Interviewer: The target is a DUF2283 domain-containing protein: MHTYRRVRLTPSKEVIVVEENEPINPPDLEMWAVYNPKGERVGLYLSDEEAAAECLDRTKKAKKFQNGVKATKAKKKK

The starting binder is a nanobody, numbered sequentially along its chain: QVQLQESGGGLEQAGDSLRLSCAASGLTFRILAAGWFRQAPGKEREFVAYIYVGGDRTYYTNSVKGRFTISRDNAKNTVYLQMNSLKPEDTAVYYCARYDLSPSSDSGEFEVYWGQGTQVTVSS

Backbone model:
């Protein structure tokens, strides 16, 4: 459900998904981004290990939320 | 809001050394990387040196390798550029830049801050 991708951050404040083998050169910064099922970026991490763990955690929480508490999203819009 | 202030610029002779400082102040969060760019008159701003936090990985443009050294002091929230063996082609306004993770870690966003610049002039 949640996914993670290798990305490069640019000095112009862009986050660009990169291919697995694509070199990332300064001043671009290599990071790993977590995306929700809607394709929105919800986290940036310095390692693929951190991103993978967070991706798993968010997927677990999203399943729990979907099953039990949809009213919470409506209250956050207030 | 982070403010960056460069200092240490000046007029030097070729072969001399100079140390630039970039102090960060204001509401900082988690620094990801910092570095230096330079812009000579009539040219585009170019990358000089970068340091990535977490392992202190450093990168340099080819023309400064072996002459310039980037470092940081986390306690002072400051990044340095030690410039040795200066050449006339190093003459430029030097800008520092800083990548910060956004204060909301759940946003997946980051910020890039720029300083106002410090002039370095190297005469032959």
């Amino acid at each position: 459900m949640h996914t993670y991708r290798r990305v490069r951050l640019t000095p112009s404040k862009e986050v660009i998904v990169v291919e697995e083998n694509e070199p990332i050169n300064p001043p671009d910064l290599e990071m790993w981004a977590v995306y929700n099922p809607k394709g929105e970026r919800v986290g940036l991490y310095l390692s693929d290990e951190e991103a993978a763990a967070e991706c798993l955690d968010r997927t677990k929480k999203a399943k729990k939320f979907q099953n039990g508490v949809k009213a919470t999203k409506a209250k956050k819009k207030k | 809001q982070v403010q960056l202030q460069e200092s240490g610029g000046g007029l030097e002779q070729a072969g001399d050394s100079l140390r630039l400082s970039c102090a960060a102040s204001g509401l900082t969060f988690r620094i990801l990387a910092a570095g230096w760019f330079r812009q000579a008159p009539g040219k585009e701003r170019e990358f000089v040196a970068y340091i990535y936090v977490g392992g202190d990985r450093t990168y340099y443009t080819n023309s400064v390798k072996g002459r310039f050294t980037i470092s940081r002091d986390n306690a002072k929230n400051t990044v340095y550029l030690q410039m040795n063996s200066l050449k006339p082609e190093d003459t430029a306004v030097y800008y520092c830049a800083r990548y910060d993770l956004s204060p909301s870690s759940d946003s997946g966003e980051f910020e890039v801050y720029w300083g106002q610049g410090t002039q370095v002039t190297v005469s032959s």

Designer: All structures and effects on binding here come from computed models of the complex, not from measurements.

Interviewer: The first trial edits the binder with Tyr59Glu, Ser107Arg and Glu109Asp. What is the impact on binding strength?

Designer: Predicted binding strength increases, so this becomes the parent, the design that further edits build on. In CDR3, Ser107 only grazes target Arg41, Val42 and Gly43, whereas Arg107 forms a backbone-to-backbone hydrogen bond with target Leu44. The shorter Asp109 keeps the salt bridge to target Arg41, and Glu59 in CDR2 rests on target Pro26 as the tyrosine does.

Elsewhere, binder Tyr52 gains contact with target Met31 and binder Arg57 pairs with target Glu30, while binder Tyr99 loses its hydrogen bond to the target's Pro27 backbone. Better anchoring of CDR3 may help, but no single edit can take the credit.

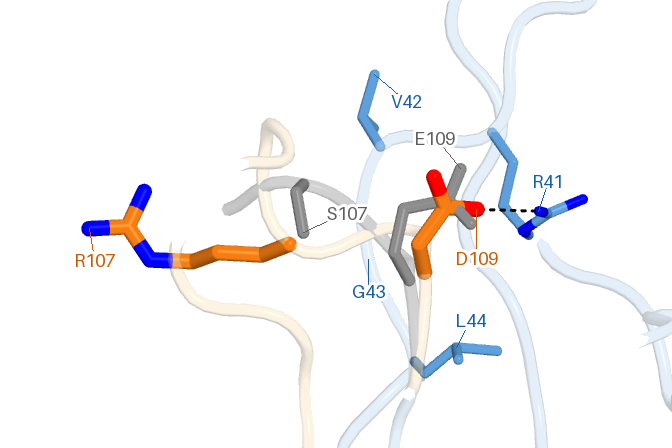
Ser107Arg and Glu109Asp near target Arg41, Val42, Gly43 and Leu44, with old side chains gray, new ones orange and target residues blue. The close-ups each come from a single predicted structure, whose polar contacts are dashed; the text goes by what most predictions agree on, which may be fewer bonds.

Interviewer: What consequence does Val112Ser have?

Designer: Predicted binding becomes much weaker, and the parent stays. Val112 in CDR3 packs against target Lys13, while serine merely brushes that residue and target Pro11. Binder Tyr52 also loses its contact with target Met31 and a hydrogen bond to the target's Glu30 backbone, and binder Glu59 leaves target Pro26. A small polar side chain probably cannot replace valine's nonpolar packing.

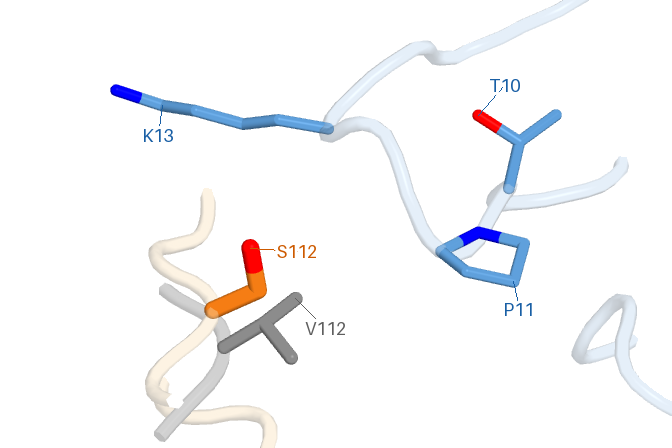
Val112Ser beside target Thr10, Pro11 and Lys13.

Interviewer: If we introduce Phe110Leu, should we expect an improvement?

Designer: No, expect a steep decline, so the edit is dropped. Phe110 in CDR3 lies against target Leu9, Lys13, Glu14, Val15 and Leu44. With leucine, no reliable binding arrangement emerges, so there are no new contacts to describe. Leucine is hydrophobic too, which suggests that the size and flat shape of the ring matter here.

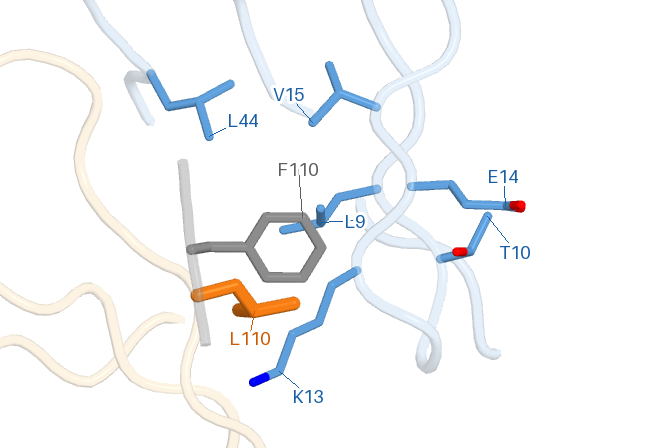
Phe110Leu among target Leu9, Thr10, Lys13, Glu14, Val15 and Leu44.

Interviewer: Compared with the parent, does a version with Ala34Ile, Tyr99Met and Gly108Ser bind better?

Designer: Yes, predicted binding improves, and this is the new parent. In CDR3, Tyr99 packs against target Leu29, while the flexible, nonpolar Met99 also reaches target Thr10 and Pro11. Ser108 keeps glycine's backbone hydrogen bond to target Arg41 and adds packing on target Val42. Position 34 in CDR1 has no lasting target contact before or after.

Binder Leu32 and Phe37 pick up target Leu29 and Pro11, respectively, and binder Arg107 adds a hydrogen bond to the target's Leu44 backbone. Binder Ala33 and Tyr50 lose target Leu29, and binder Tyr52 loses its bond to the target's Glu30 backbone. The overall fit may be snugger, though the edits' contributions cannot be separated.

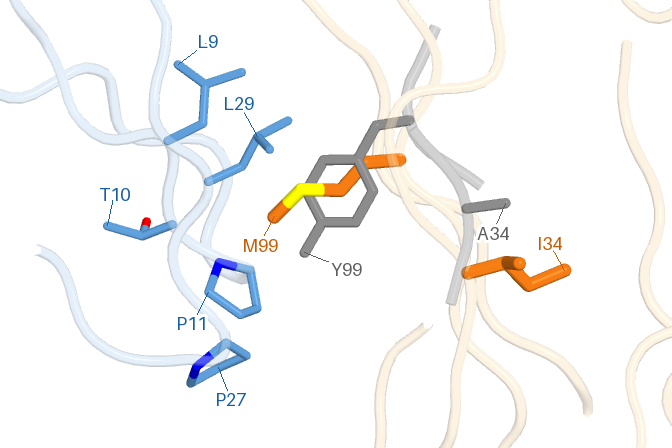
Tyr99Met and Ala34Ile with target Leu9, Thr10, Pro11, Pro27 and Leu29.

Interviewer: Are Leu32His, Tyr50His and Phe110Tyr together likely to be harmful?

Designer: Yes, they are predicted to be very harmful and are not kept. In the parent, Leu32 in CDR1 touches target Leu29, Met31 and Leu46, and Tyr50 in CDR2 lies on target Pro27. The variant has no dependable placement on the target. The histidines bring polarity to nonpolar contacts, and tyrosine adds a hydroxyl where Phe110 may already fit closely. Any of these could be responsible.

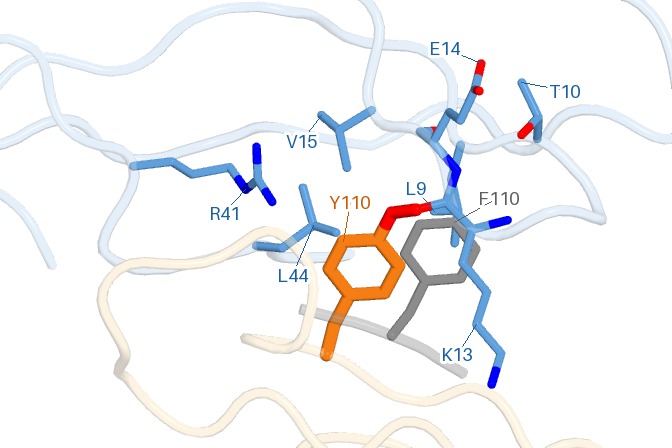
Phe110Tyr among target Leu9, Thr10, Lys13, Glu14, Val15, Arg41 and Leu44.

Interviewer: How would you characterise the impact of Tyr52Lys, Ser108Ala and Phe110Ser on the bound state?

Designer: The modelled bound state is strongly destabilised, and the parent stands. Tyr52 in CDR2 normally hydrogen-bonds to the target's Asp28 backbone and packs on target Leu29. Lysine lacks its ring, Ala108 lacks serine's hydroxyl, and Ser110 is far too small to cover the phenylalanine's patch. Lost aromatic packing is a plausible cause, but the variant's geometry is too uncertain to confirm it.

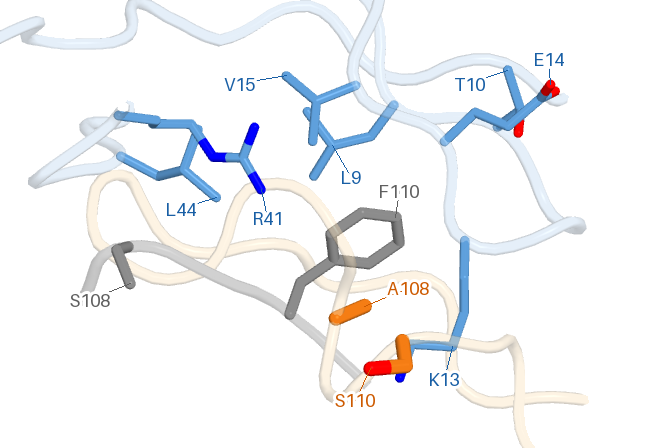
Phe110Ser and Ser108Ala overlaid on the parent's pose, with target Leu9, Thr10, Lys13, Glu14, Val15, Arg41 and Leu44.

Interviewer: What do Tyr52Asn, Met99Asn and Glu111Gln do to binding strength?

Designer: Predicted strength falls sharply, so none is carried forward. Short, polar asparagines replace the side chains that flank target Leu29. Glutamine removes the charge with which Glu111, in CDR3, forms a salt bridge to target Lys13. No clear complex emerges, perhaps because packing and charge pairing suffer together.

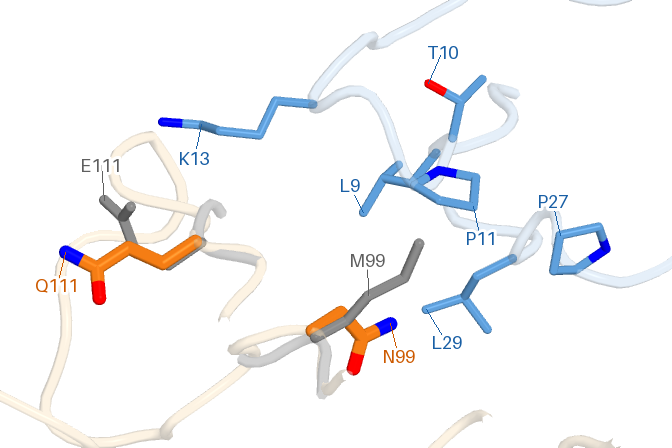
Met99Asn and Glu111Gln overlaid on the parent's pose, with target Leu9, Thr10, Pro11, Lys13, Pro27 and Leu29.

Interviewer: What follows from Tyr52Asp, Glu59Arg and Phe110Ile?

Designer: Binding is predicted to become far weaker, leaving the parent in place. Asp52 would put a negative charge near target Asp28, Arg59 reverses the charge beside target Pro26, and Ile110 swaps a flat ring for a branched chain. Repulsion or poorer packing could explain the result, but without a trustworthy model of the complex, that remains inference.

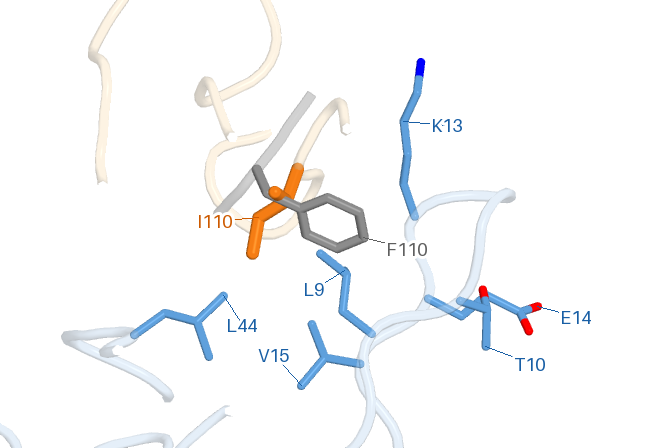
Phe110Ile among target Leu9, Thr10, Lys13, Glu14, Val15 and Leu44.

Interviewer: Should we expect Tyr50Ile to improve the binder?

Designer: Yes, an improvement is expected, and this becomes the parent. Both tyrosine and isoleucine pack against target Pro27, so the contacts alone do not explain the gain. A more compact, wholly nonpolar side chain may sit more comfortably against the proline ring.

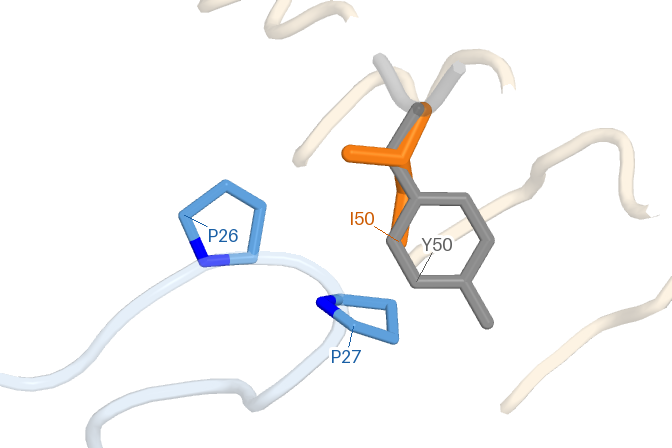
Tyr50Ile beside target Pro26 and Pro27.

Interviewer: Against that parent, does a version with Ile50Tyr, Ser108Pro and Phe110Tyr bind better?

Designer: No, predicted binding declines greatly, and the version is set aside. Ile50Tyr undoes the previous gain at target Pro27. Proline constrains the backbone and has no amide hydrogen, which could disturb the bond between binder position 108 and target Arg41. Tyr110 again adds a hydroxyl to a closely packed ring. The variant's position is unresolved, and the blame cannot be divided.

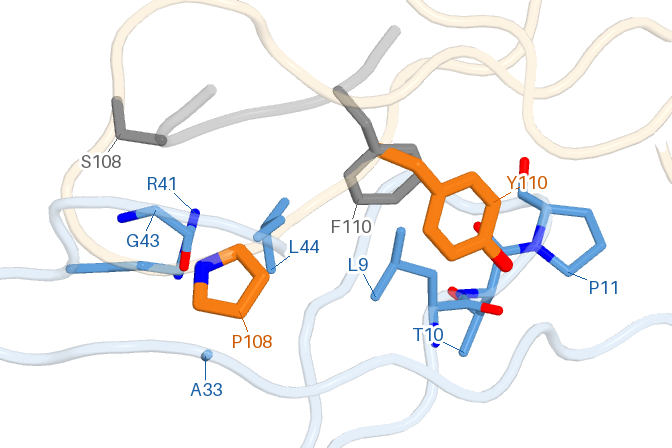
Phe110Tyr and Ser108Pro overlaid on the parent's pose, with target Leu9, Thr10, Pro11, Ala33, Arg41, Gly43 and Leu44.

Interviewer: Are Arg107Pro, Asp109Tyr and Val112Pro likely to harm binding?

Designer: Yes, severe harm is predicted, so the parent is retained. Arg107 hydrogen-bonds to the target's Leu44 backbone and packs on target Tyr45, Asp109 pairs with target Arg41, and Val112 touches target Pro11 and Lys13. Tyrosine cannot form that salt bridge, and the prolines may distort CDR3. The modelling finds no convincing way to dock this variant.

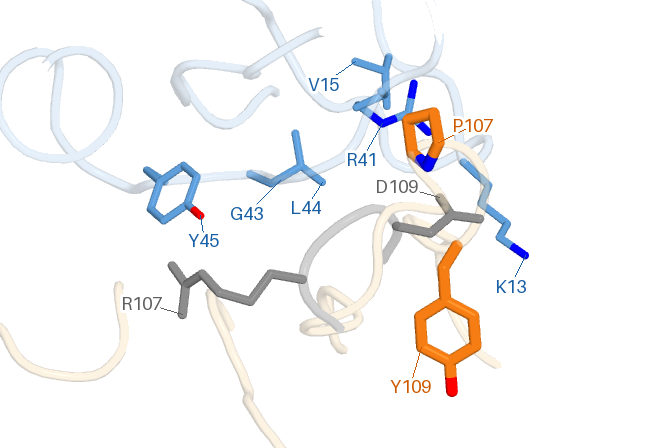
Arg107Pro and Asp109Tyr overlaid on the parent's pose, with target Lys13, Val15, Arg41, Gly43, Leu44 and Tyr45.

Interviewer: How does Ser108Tyr affect the bound state?

Designer: It is heavily destabilised in the prediction, and serine stays. Ser108 sits against target Val42 with its backbone bonded to target Arg41, while the tyrosine version has no well-defined binding mode. Glycine and serine are both accommodated here, so I infer that the loop runs too close to the target for a bulky ring.

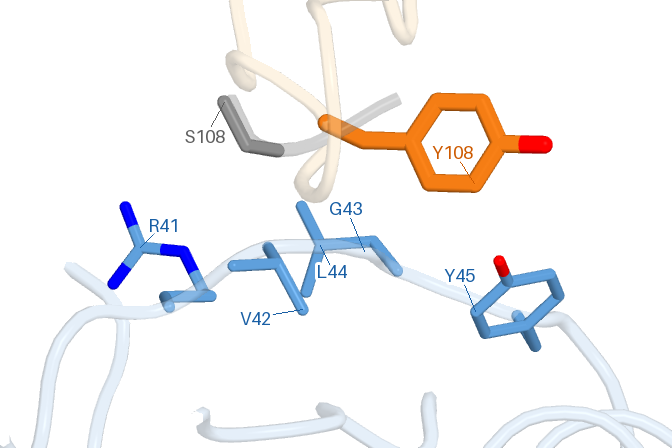
Ser108Tyr overlaid on the parent's pose, with target Arg41, Val42, Gly43, Leu44 and Tyr45.

Interviewer: What is the impact of Phe110Glu on binding strength?

Designer: Predicted strength drops steeply, and the edit is discarded. Glutamate might seem to suit target Lys13, but it would also lie near target Glu14 and the nonpolar Leu9, Val15 and Leu44. No credible complex results. Losing the ring and burying a charge are both likely to be costly.

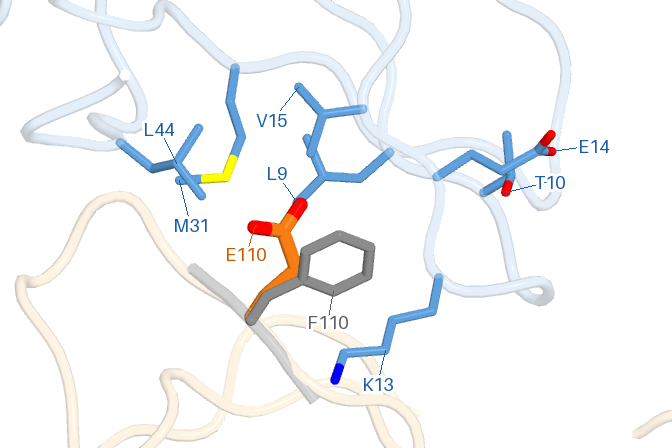
Phe110Glu overlaid on the parent's pose, with target Leu9, Thr10, Lys13, Glu14, Val15, Met31 and Leu44.

Interviewer: What consequence do Leu32Thr, Leu101Ala and Ser108Asn have?

Designer: Modelled binding becomes much weaker, so the parent is unchanged. Leu32 covers target Leu29 and Met31, and Leu101 in CDR3 meets target Leu44. Both replacements offer less hydrophobic surface, while Asn108 adds bulk in a seemingly tight spot. These are possible causes only, since the variant cannot be placed with confidence.

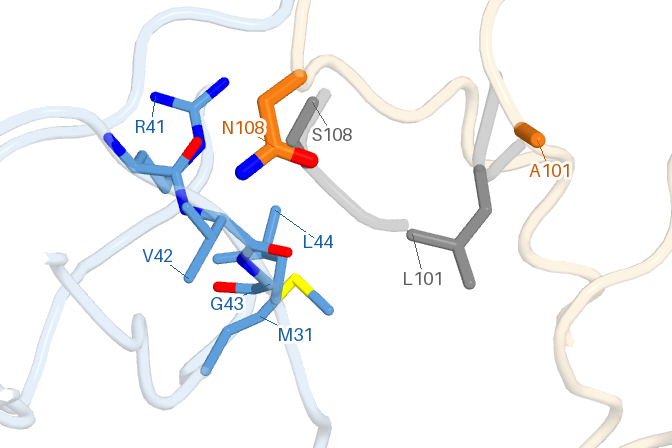
Ser108Asn and Leu101Ala with target Met31, Arg41, Val42, Gly43 and Leu44.

Interviewer: If we introduce Leu101Ala, Phe110Ile and Glu111Gly, should the binder improve?

Designer: No, a large decline is expected, and we keep the parent. Leu101 and Phe110 both pack on target Leu44, so shrinking them probably leaves it poorly covered. Glycine gives up the salt bridge to target Lys13 and may loosen the loop. The variant's own contacts remain uncertain.

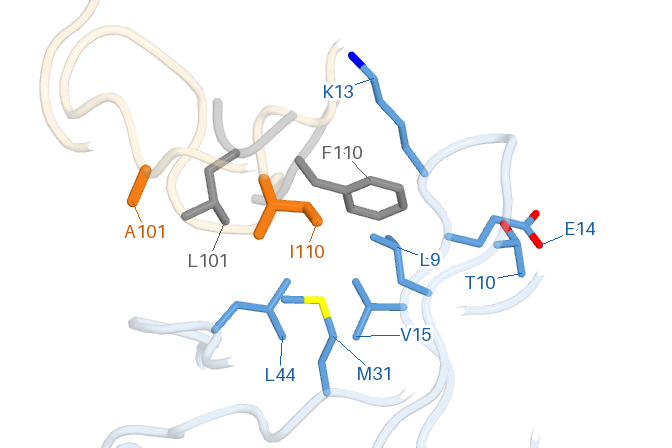
Phe110Ile and Leu101Ala with target Leu9, Thr10, Lys13, Glu14, Val15, Met31 and Leu44.

Interviewer: Does a version with Tyr52Leu, Met99Val and Glu111Leu bind better than the parent?

Designer: No, predicted binding is far worse, and these edits are dropped. Leucine lacks the ring and hydroxyl that Tyr52 presents to target Asp28 and Leu29. Valine has less reach than Met99 toward target Thr10, Pro11 and Leu29, and Leu111 cannot pair with the charge of target Lys13. No firm pose emerges, suggesting that hydrophobicity alone is not enough.

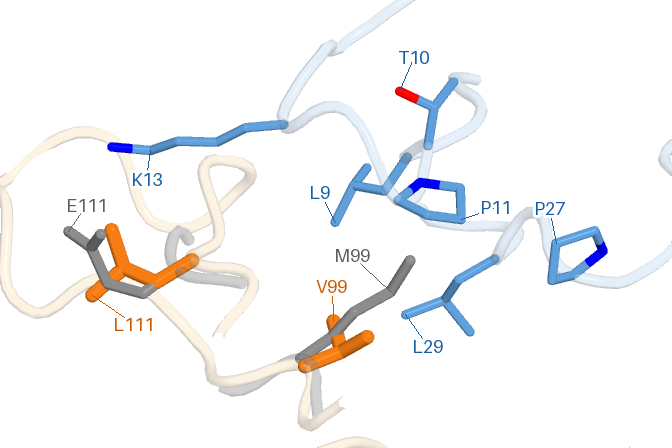
Met99Val and Glu111Leu overlaid on the parent's pose, with target Leu9, Thr10, Pro11, Lys13, Pro27 and Leu29.

Interviewer: Which design comes out best overall?

Designer: The one carrying Ala34Ile, Tyr50Ile, Tyr59Glu, Tyr99Met, Ser107Arg, Gly108Ser and Glu109Asp. It is predicted to bind far better than the start, with a confidently modelled interface. Its sequence is: QVQLQESGGGLEQAGDSLRLSCAASGLTFRILAIGWFRQAPGKEREFVAIIYVGGDRTEYTNSVKGRFTISRDNAKNTVYLQMNSLKPEDTAVYYCARMDLSPSSDRSDFEVYWGQGTQVTVSS

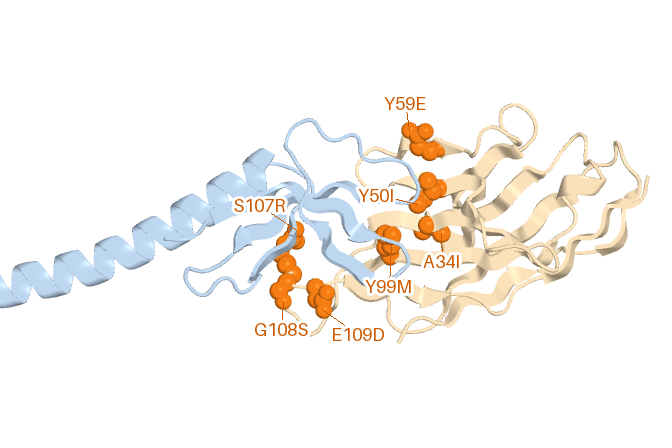
The whole final complex, with the target pale blue, the binder pale orange and side chains that differ from the start as orange spheres.

Interviewer: What does this target want from a binder?

Designer: The predictions favor a closely fitted CDR3. The clearest preferences are phenylalanine at binder position 110, against target Leu9, Val15, Leu44 and their neighbours, a small residue such as serine at 108, and valine's nonpolar packing at 112. Around these, the binder's Arg107 holds the target's Leu44 backbone, and its acidic residues at 109 and 111 pair with target Arg41 and Lys13.

The favored design also covers the target's nonpolar surface. Binder Leu32, Tyr52 and Met99 surround target Leu29, and binder Leu101 meets target Leu44. Binder Ile50, preferred over tyrosine, rests on target Pro27, while framework residues Phe37, Phe47 and Trp114 cover target Pro11, Pro26 and Pro27 between them.

The predictions argue against replacing binder Phe110, even with leucine, or putting a bulky ring at 108 or serine at 112. Prolines in CDR3, loss of the acidic partners and replacement of binder Tyr52 also look unfavorable, though that evidence comes only from combined edits.